# Shaping a Minibinder Against a Pseudonocardia Dehydratase

The target was a dehydratase from Pseudonocardia, or possibly one domain of it: MSGPLRVSGAADLEAAAGKTLGPSPWQTVGPARAEAFAAATGGRTSTGEVAQFLTLSLVPRLLNRVRTVENVRMGVNYGVDGVRFPAAVRVGARVRGRARIVEVKRLPGDAVQVVTRVTVDFEHSAEPACVADLVVRYYFDVEAPSSHAPS

The starting design was a minibinder of 90 residues: MKKKRKLKLLQLAIAIILLMYDDDDVEVIEKLHKKYEKGEIEITEEDEEDGGTVIKIVLKTSNGIIKAKAKFKKDELTEVKSKIKDLIKS

Structure prediction before any mutation:
């Protein structure tokens, strides 16, 4: 069964590093969302293409569909880097995400910073719509050591 | 400021805010536009000697300050970085 990878705490994240996660289920980039983004930002396309920056905004949602972080007090999308838009996505196309954890760093206070490269694919294309390195900080509870998973 | 650049700045600001809050709802996009109109999204641009333009975005939220940077050269995006200062975590 290929449900989302479930991880809890720094050790699980470190063990998952380097693995290919996903792909997520397909989802449609609907015209209402694309039109609202264009209207709110003053951008338009005569071809019905999805704005590149809108595809970037899908990254955390698609990541969450391939990986679930449990037993966390708070997760913060701390930043993004390495953003590229190799191909344009037309309104109505289906997209999906795949991901690879490329760095896990433990920080003070049981915080864990994770860099995950997320690739947004769309159907019938060899090139992705968007690639980005999402930086998330997970703040786990600093409570009793007995909360550790068995070896 | 050129109208084409203002449109790109707003697109970038909205995308970064949506990405930072993991939210792509149509209603949220409209609320973010209202924040922009109220001056709650600070956007600045600086030209660089290589002919590029650096755009910096600052938005104060209840969860912290979002700072983002994008670089354009000849109206083409060459770099995007962002991060949040976490006001909730000391």
């Amino acid at each position: 069964m290929s449900g989302p990878l479930r991880v809890s705490g720094a050790a699980d994240l470190e063990a998952a590093a380097g693995k290919t996660l996903g792909p997520s289920p397909w989802q449609t980039v609907g015209p209402a969302r694309a039109e609202a983004f264009a209207a709110a930002t003053g951008g338009r396309t005569s071809t019905g293409e999805v704005a590149q920056f809108l595809t970037l905004s899908l990254v955390p949602r698609l990541l969450n569909r391939v990986r679930t972080v449990e037993n966390v007090r708070m997760g913060v999308n701390y930043g993004v880097d390495g953003v590229r838009f190799p191909a344009a996505v037309r309104v109505g196309a289906r997209v999906r995400g795949r991901a690879r954890i490329v760095e896990v760093k433990r920080l003070p206070g049981d915080a864990v910073q994770v860099v995950t490269r997320v690739t947004v694919d769309f159907e019938h294309s060899a090139e992705p719509a968007c690639v980005a390195d999402l930086v998330v900080r997970y703040y786990f509870d600093v409570e009793a050591p007995s909360s550790h998973a068995p070896s | 400021m050129k109208k084409k650049r203002k449109l790109k700045l707003l697109q970038l600001a909205i995308a970064i805010i949506l990405l930072m809050y993991d939210d792509d709802d149509v209603e949220v996009i409209e609320k973010l536009h209202k924040k922009y109109e109220k001056g709650e999204i600070e956007i600045t641009e600086e030209d660089e000697e290589d002919g590029g333009t650096v755009i910096k975005i600052v938005l104060k939220t209840s969860n912290g300050i979002i700072k983002a940077k994008a670089k354009f050269k000849k109206d083409e995006l060459t770099e995007v970085k962002s991060k949040i200062k976490d006001l909730i975590k000391s």

The site on the target had a helical part and a strand part. The helices presented a largely nonpolar surface, including Phe37, Phe53, Leu56 and Pro60, bordered by Arg33 and Arg61. Beside them ran an extended stretch from Asn77 to Phe85, beginning as a strand and continuing as a loop.

All structures and binding effects described here were computed, and none was tested by experiment. Each variant was made from the best design so far, called the baseline, and compared with it.

## The first helix, its loop and the strand edge

The first variant carried D24V. Binder Asp24, in the loop after the first helix, lay against target Arg33 and formed salt bridges with it and with Arg61. The change was predicted to impair binding, and the baseline stood. The variant could not be placed reliably on the target, so its contacts were unknown, but removing a negative charge beside these arginines was a plausible cost.

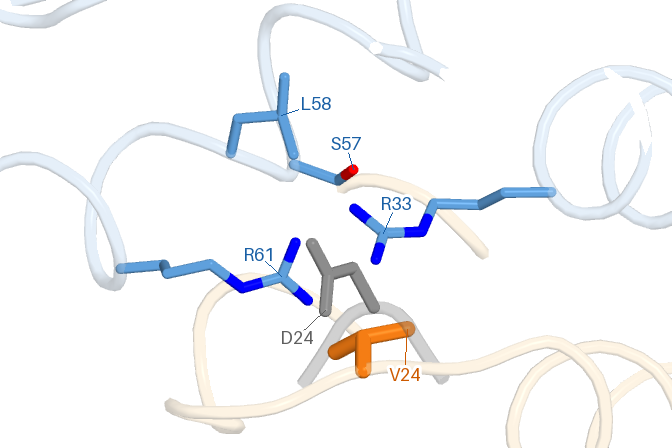
D24V near target Arg33 and Arg61, with the old side chain in gray, the new one in orange and target residues in blue. Only one of the repeated predictions is pictured each time, with dashes for its possible hydrogen bonds; the description keeps to bonds found in a majority of the models.

The next variant combined L7V and K71R. Binder Leu7, in the first helix, touched target Gly42, while Lys71, in the third strand, had no lasting partner. The pair gave a predicted gain and became the baseline. Val7 still touched Gly42. Arg71 formed a salt bridge with target Asp81, and its backbone hydrogen-bonded to that of target Val80, Gly82 and Val83. Better strand pairing was a likely explanation, although neither change was tested alone.

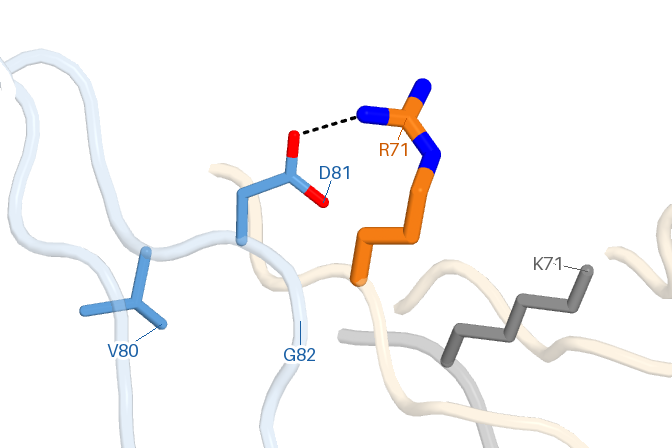
K71R beside target Val80, Asp81 and Gly82, with the old binder superimposed on the new pose.

L19Y altered a first-helix leucine nestled among target Leu56, Ser57, Pro60 and Val80. This variant was a poorer predicted binder and was set aside. Of those partners, Tyr19 kept only Pro60. The binder shifted, and its Met20 lost a backbone hydrogen bond to target Asn77. The long aromatic side chain probably did not fit the space that leucine had filled.

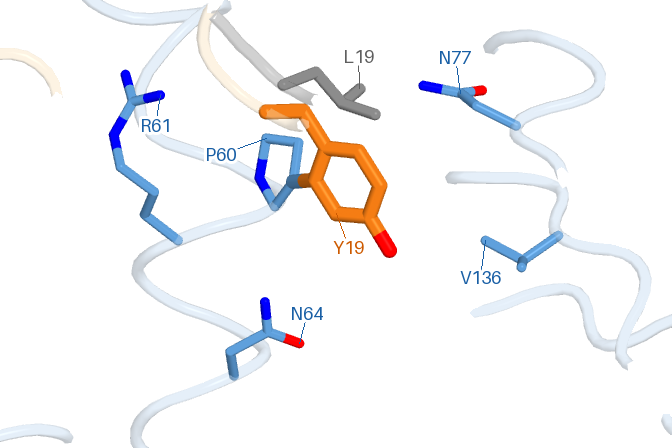
L19Y near target Pro60, Arg61, Asn64 and Asn77, with the old binder overlaid on the new pose.

In the binder's third strand, K69R replaced a lysine whose backbone paired with that of target Val80. The change was expected to help and was carried forward. Arg69 kept that pairing and added a salt bridge to target Asp81 and a hydrogen bond to the backbone of target Tyr78. Since the charge was unchanged, the benefit probably came from arginine's longer reach and its broad, hydrogen-bonding guanidinium group.

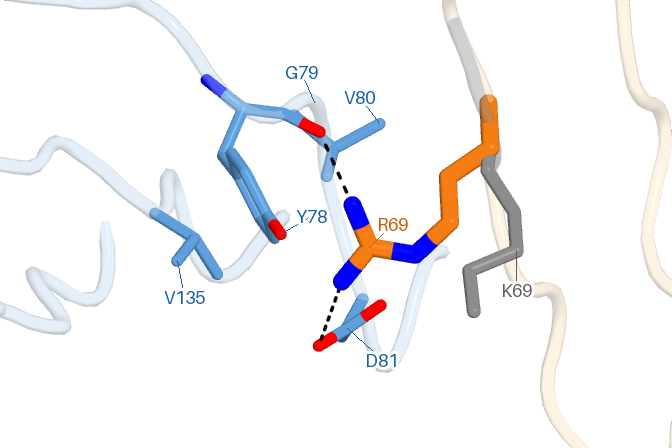
K69R alongside target Tyr78, Gly79, Val80 and Asp81.

## The helical face and its borders

I29F was then paired with R69K. Binder Ile29, in the second helix, rested on target Arg33, Ala36 and Phe37, and Arg69 held target Tyr78, Val80 and Asp81. The result was a predicted loss, so neither change was kept. Phe29 additionally reached target Leu54, but Lys69 gave up the links to Tyr78 and Asp81. Undoing the previous gain may have been enough to explain the result, which left the phenylalanine's own effect unresolved.

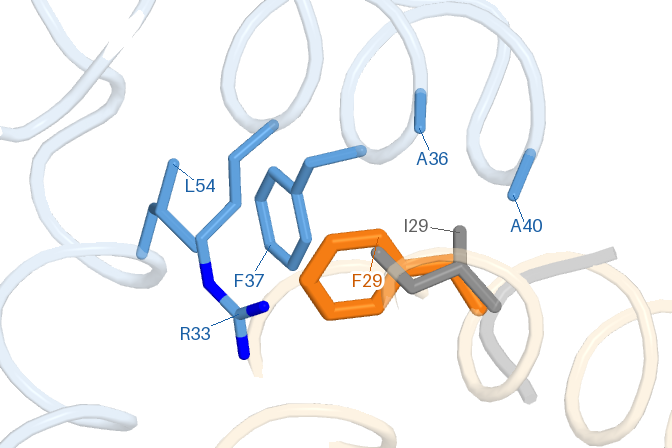
I29F among target Arg33, Ala36, Phe37 and Leu54.

Another variant joined L18I with K83F. Binder Leu18, in the first helix, contacted target Phe37 and Ser57, and Lys83, in the third helix, hydrogen-bonded to the backbone of target Phe85 and Pro86. It was expected to be a weaker binder and was dropped. Ile18 no longer reached Phe37, and Phe83 traded the hydrogen bonds for contact with target Gln52. Either loss could have mattered.

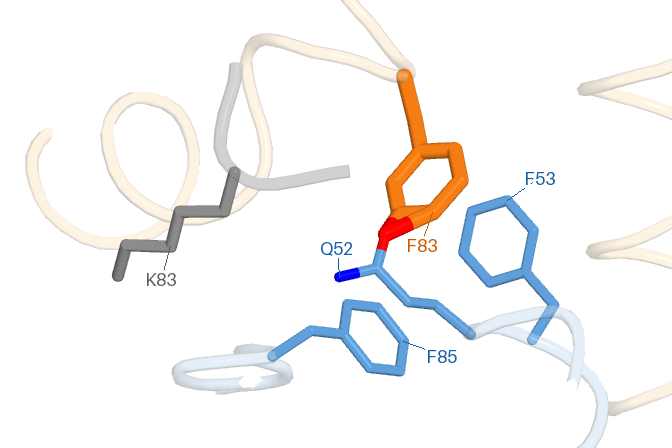
K83F near target Gln52, Phe53 and Phe85, with the old binder superimposed on the new pose.

L12I, Y21F and H33R came together. In the binder's first helix, Leu12 touched target Phe53 and Tyr21 had no regular partner. In the second, His33 lay against target Ala40 and hydrogen-bonded to its backbone. The combination was predicted to improve binding and became the baseline. The new residues reproduced the old contacts, while binder Lys73 gained one with target Val83. The contacts at the changed positions did not explain the gain.

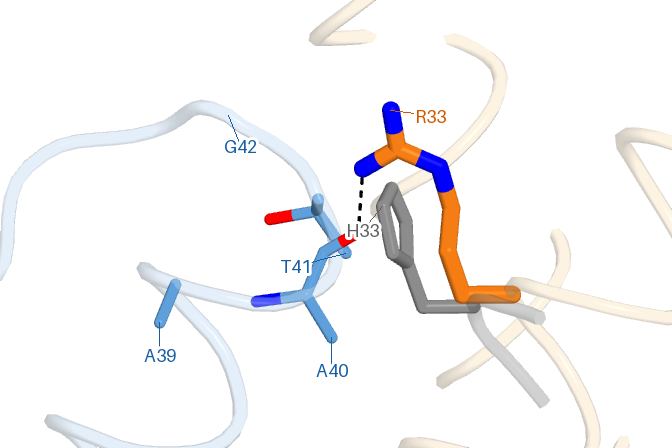
Binder H33R beside target Ala39, Ala40, Thr41 and Gly42.

M20R and N63K changed a first-helix methionine that touched target Asn77 and a loop asparagine with no stable contact. Together they were expected to hurt, and the baseline was retained. Arg20 added a hydrogen bond to the Asn77 backbone, and Lys63 remained unengaged. Some contacts formed elsewhere, but binder Gln11, Leu19 and Asp22 lost their packing against target Phe53, Ser57 and Arg61, respectively. The first helix may have been seated less well.

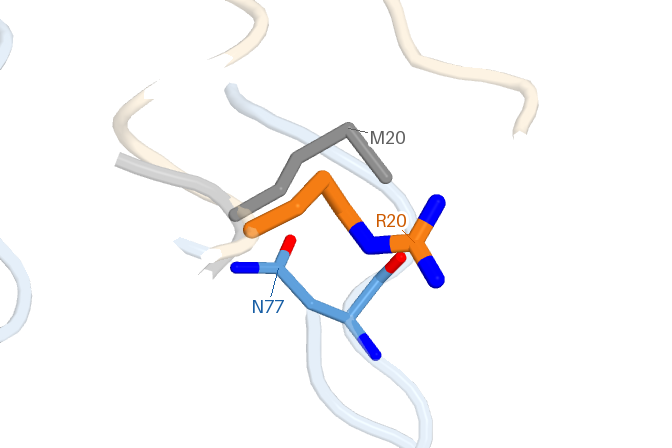
M20R next to target Asn77.

## The acidic loop and its flanking helices

D22E lengthened a binder loop residue that engaged target Arg61 through packing, a salt bridge and a backbone hydrogen bond. The predicted loss was large, and aspartate stayed. Glu22 touched target Pro60 and hydrogen-bonded to Asn64, but no longer held Arg61. Binder Gln11, Leu19 and Phe72 also lost contacts. The extra methylene apparently put the carboxylate out of position, so preserving the charge was not sufficient.

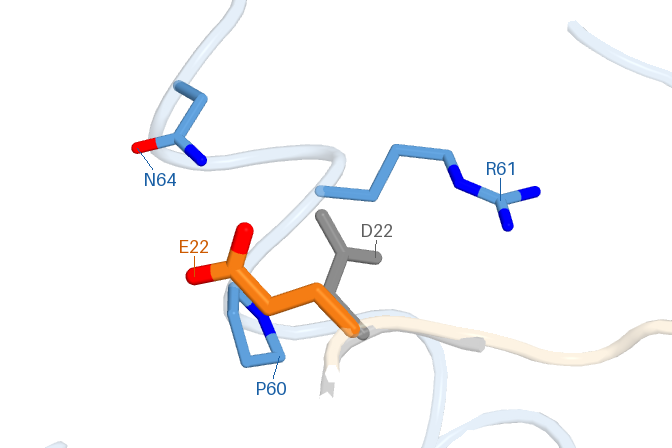
D22E with target Pro60, Arg61 and Asn64.

L10K, V26I and V80S placed a change in each binder helix. Leu10 had touched target Thr41, Val26 target Ala36, and binder Val80 target Glu49. The variant was a better predicted binder and took over as baseline. Ile26 spread across target Ala32, Arg33 and Ala36, while Ser80 had no lasting contact. Lys10 kept Thr41 and hydrogen-bonded to the backbone of target Ala40, as binder Arg33 lost its own bond there. Wider packing at position 26 may have contributed, but the effects could not be separated.

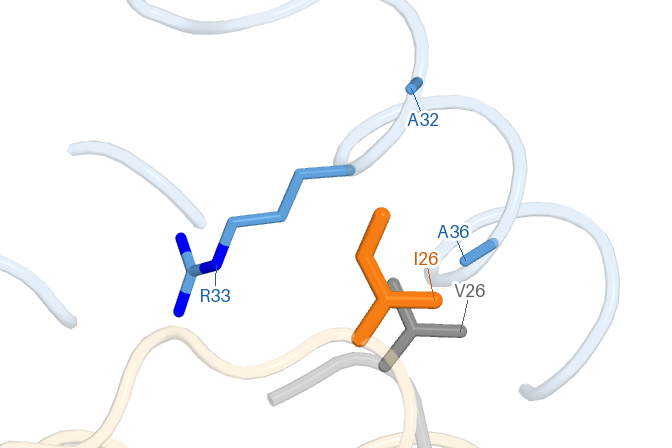
V26I against target Ala32, Arg33 and Ala36.

L19I replaced the binder leucine that contacted target Leu56, Ser57, Pro60 and Val80 and made a backbone hydrogen bond to Asn77. Predicted binding was essentially unchanged, and the baseline kept leucine. Ile19 preserved all those partners, although binder Lys10, Ala15 and Asp22 lost some contact. The position seemed to accept an aliphatic side chain of leucine's size more readily than tyrosine.

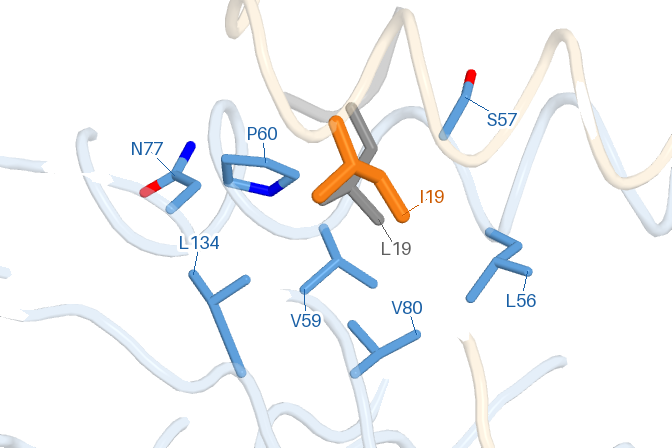
L19I surrounded by target Leu56, Ser57, Pro60, Asn77 and Val80.

D24P was combined with S90Q. Binder Asp24 formed a salt bridge with target Arg61 and met target Arg33 through packing and a backbone hydrogen bond, whereas the terminal Ser90 had no regular partner. The pair was predicted to impair binding and was discarded. Pro24 retained only the hydrogen bond, and Gln90 stayed free. Binder Asp23 picked up a salt bridge to Arg61, but Asp22 lost contacts with target Pro60 and Arg61. Together with D24V, this suggested that the loop depended on Asp24, although Gln90 could also have played a part.

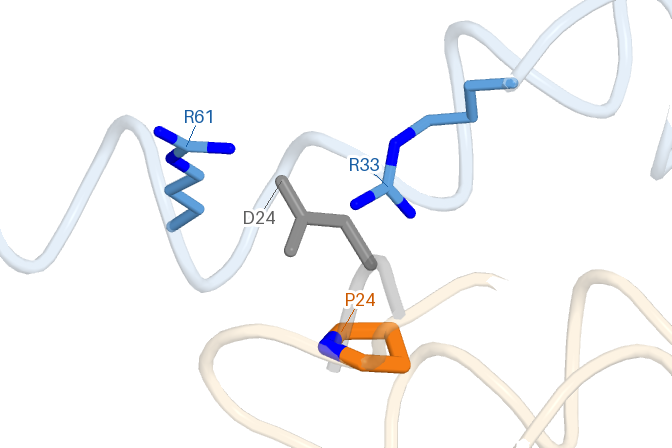
D24P near target Arg33 and Arg61.

## The periphery and the loop beyond the target strand

N63K and L87E altered a binder loop asparagine and a third-helix leucine, neither in steady contact with the target. This variant was expected to be a stronger binder, and both changes entered the baseline. Neither new residue engaged the target, so direct contacts offered no explanation. N63K had also appeared in a poorer variant, illustrating how little a combined result revealed about one component.

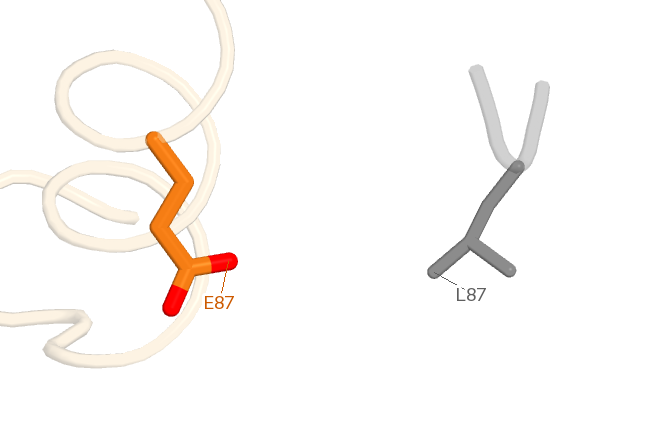
L87E with the old binder overlaid on the new pose and no target residue near enough to be drawn.

M20R, E45P and E76V followed. Binder Met20 only grazed target Asn77, and Glu45, in the first strand, had no stable partner. The binder loop residue Glu76 lay against target Arg84 and hydrogen-bonded to the backbone of Phe85. The variant was a far poorer predicted binder and was rejected. Arg20 contacted Asn77, Pro45 remained unengaged, and Val76 touched Arg84 and Phe85 without the hydrogen bond. The salt bridge from binder Lys8 to target Glu49 also disappeared. Lost polar contacts may have been responsible, as may the proline, which lacks the backbone NH used in strand pairing.

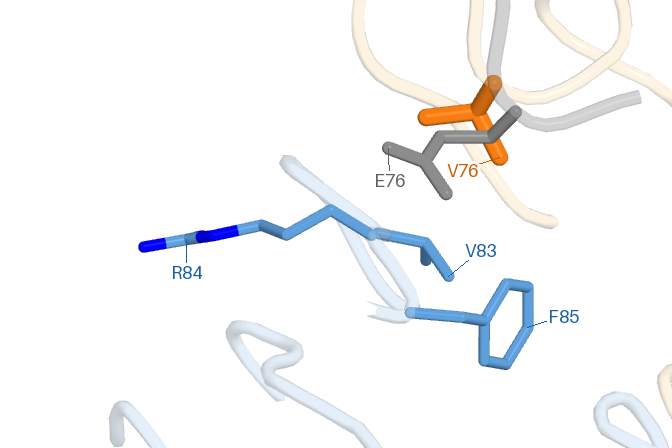
E76V beside target Val83, Arg84 and Phe85.

L19I, E76V and S90Q were also tried as a group. Binder Leu19 sat among target Leu56, Ser57, Pro60 and Val80, Glu76 engaged target Arg84 and Phe85, and Ser90 was free. A predicted loss left the baseline in place. Ile19 kept leucine's contacts and Gln90 found none, while Val76 merely brushed Arg84 and lost the Phe85 hydrogen bond. The binder shifted, and its Lys8, Lys10 and Ala15 lost contacts. Because L19I alone had made little difference earlier, suspicion fell on E76V, though it was never isolated.

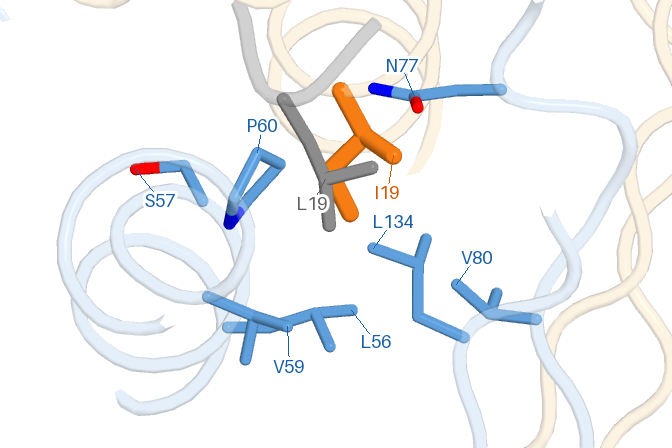
L19I in the combined variant, with target Leu56, Ser57, Pro60 and Val80.

## The assembled interface

The best design overall was the baseline established by N63K and L87E: MKKKRKVKLKQIAIAIILLMFDDDDIEVIEKLRKKYEKGEIEITEEDEEDGGTVIKIVLKTSKGIIKARARFKKDELTESKSKIKDEIKS

It carried L7V, L10K, L12I, Y21F, V26I, H33R, N63K, K69R, K71R, V80S and L87E. It was expected to be a far stronger binder than the starting design, and its interface was modeled with confidence.

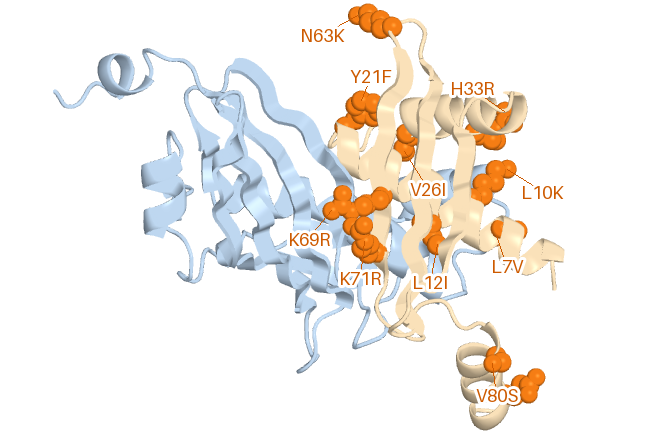
The whole final complex, with the target in pale blue, the binder in pale orange and side chains that differ from the start as orange spheres.

The predictions favored a binder that covered the target's nonpolar helical face. Binder Gln11, Ile12, Ile14, Ala15 and Leu18 lay over target Phe37 and Phe53, and Ile26 and Ile29 extended the packing around target Ala36. Binder position 19 suited leucine or isoleucine, which fitted among target Leu56, Pro60 and Val80.

Around this core, the predictions favored precisely placed polar groups. Aspartates at binder positions 22 and 24 engaged target Arg61. Arginines at positions 69 and 71 paired their backbones with the target's extended stretch and formed salt bridges with its Asp81, with the clearest evidence at position 69.

The changes to avoid, according to the models, were tyrosine at binder position 19, valine at 24 and especially glutamate at 22. Combined variants gave less certain grounds for keeping binder Leu18, Met20, Glu76 and Lys83, and for avoiding proline at positions 24 and 45. At positions 22 and 69, predicted binding depended on the length and shape of the side chain even when its charge stayed the same.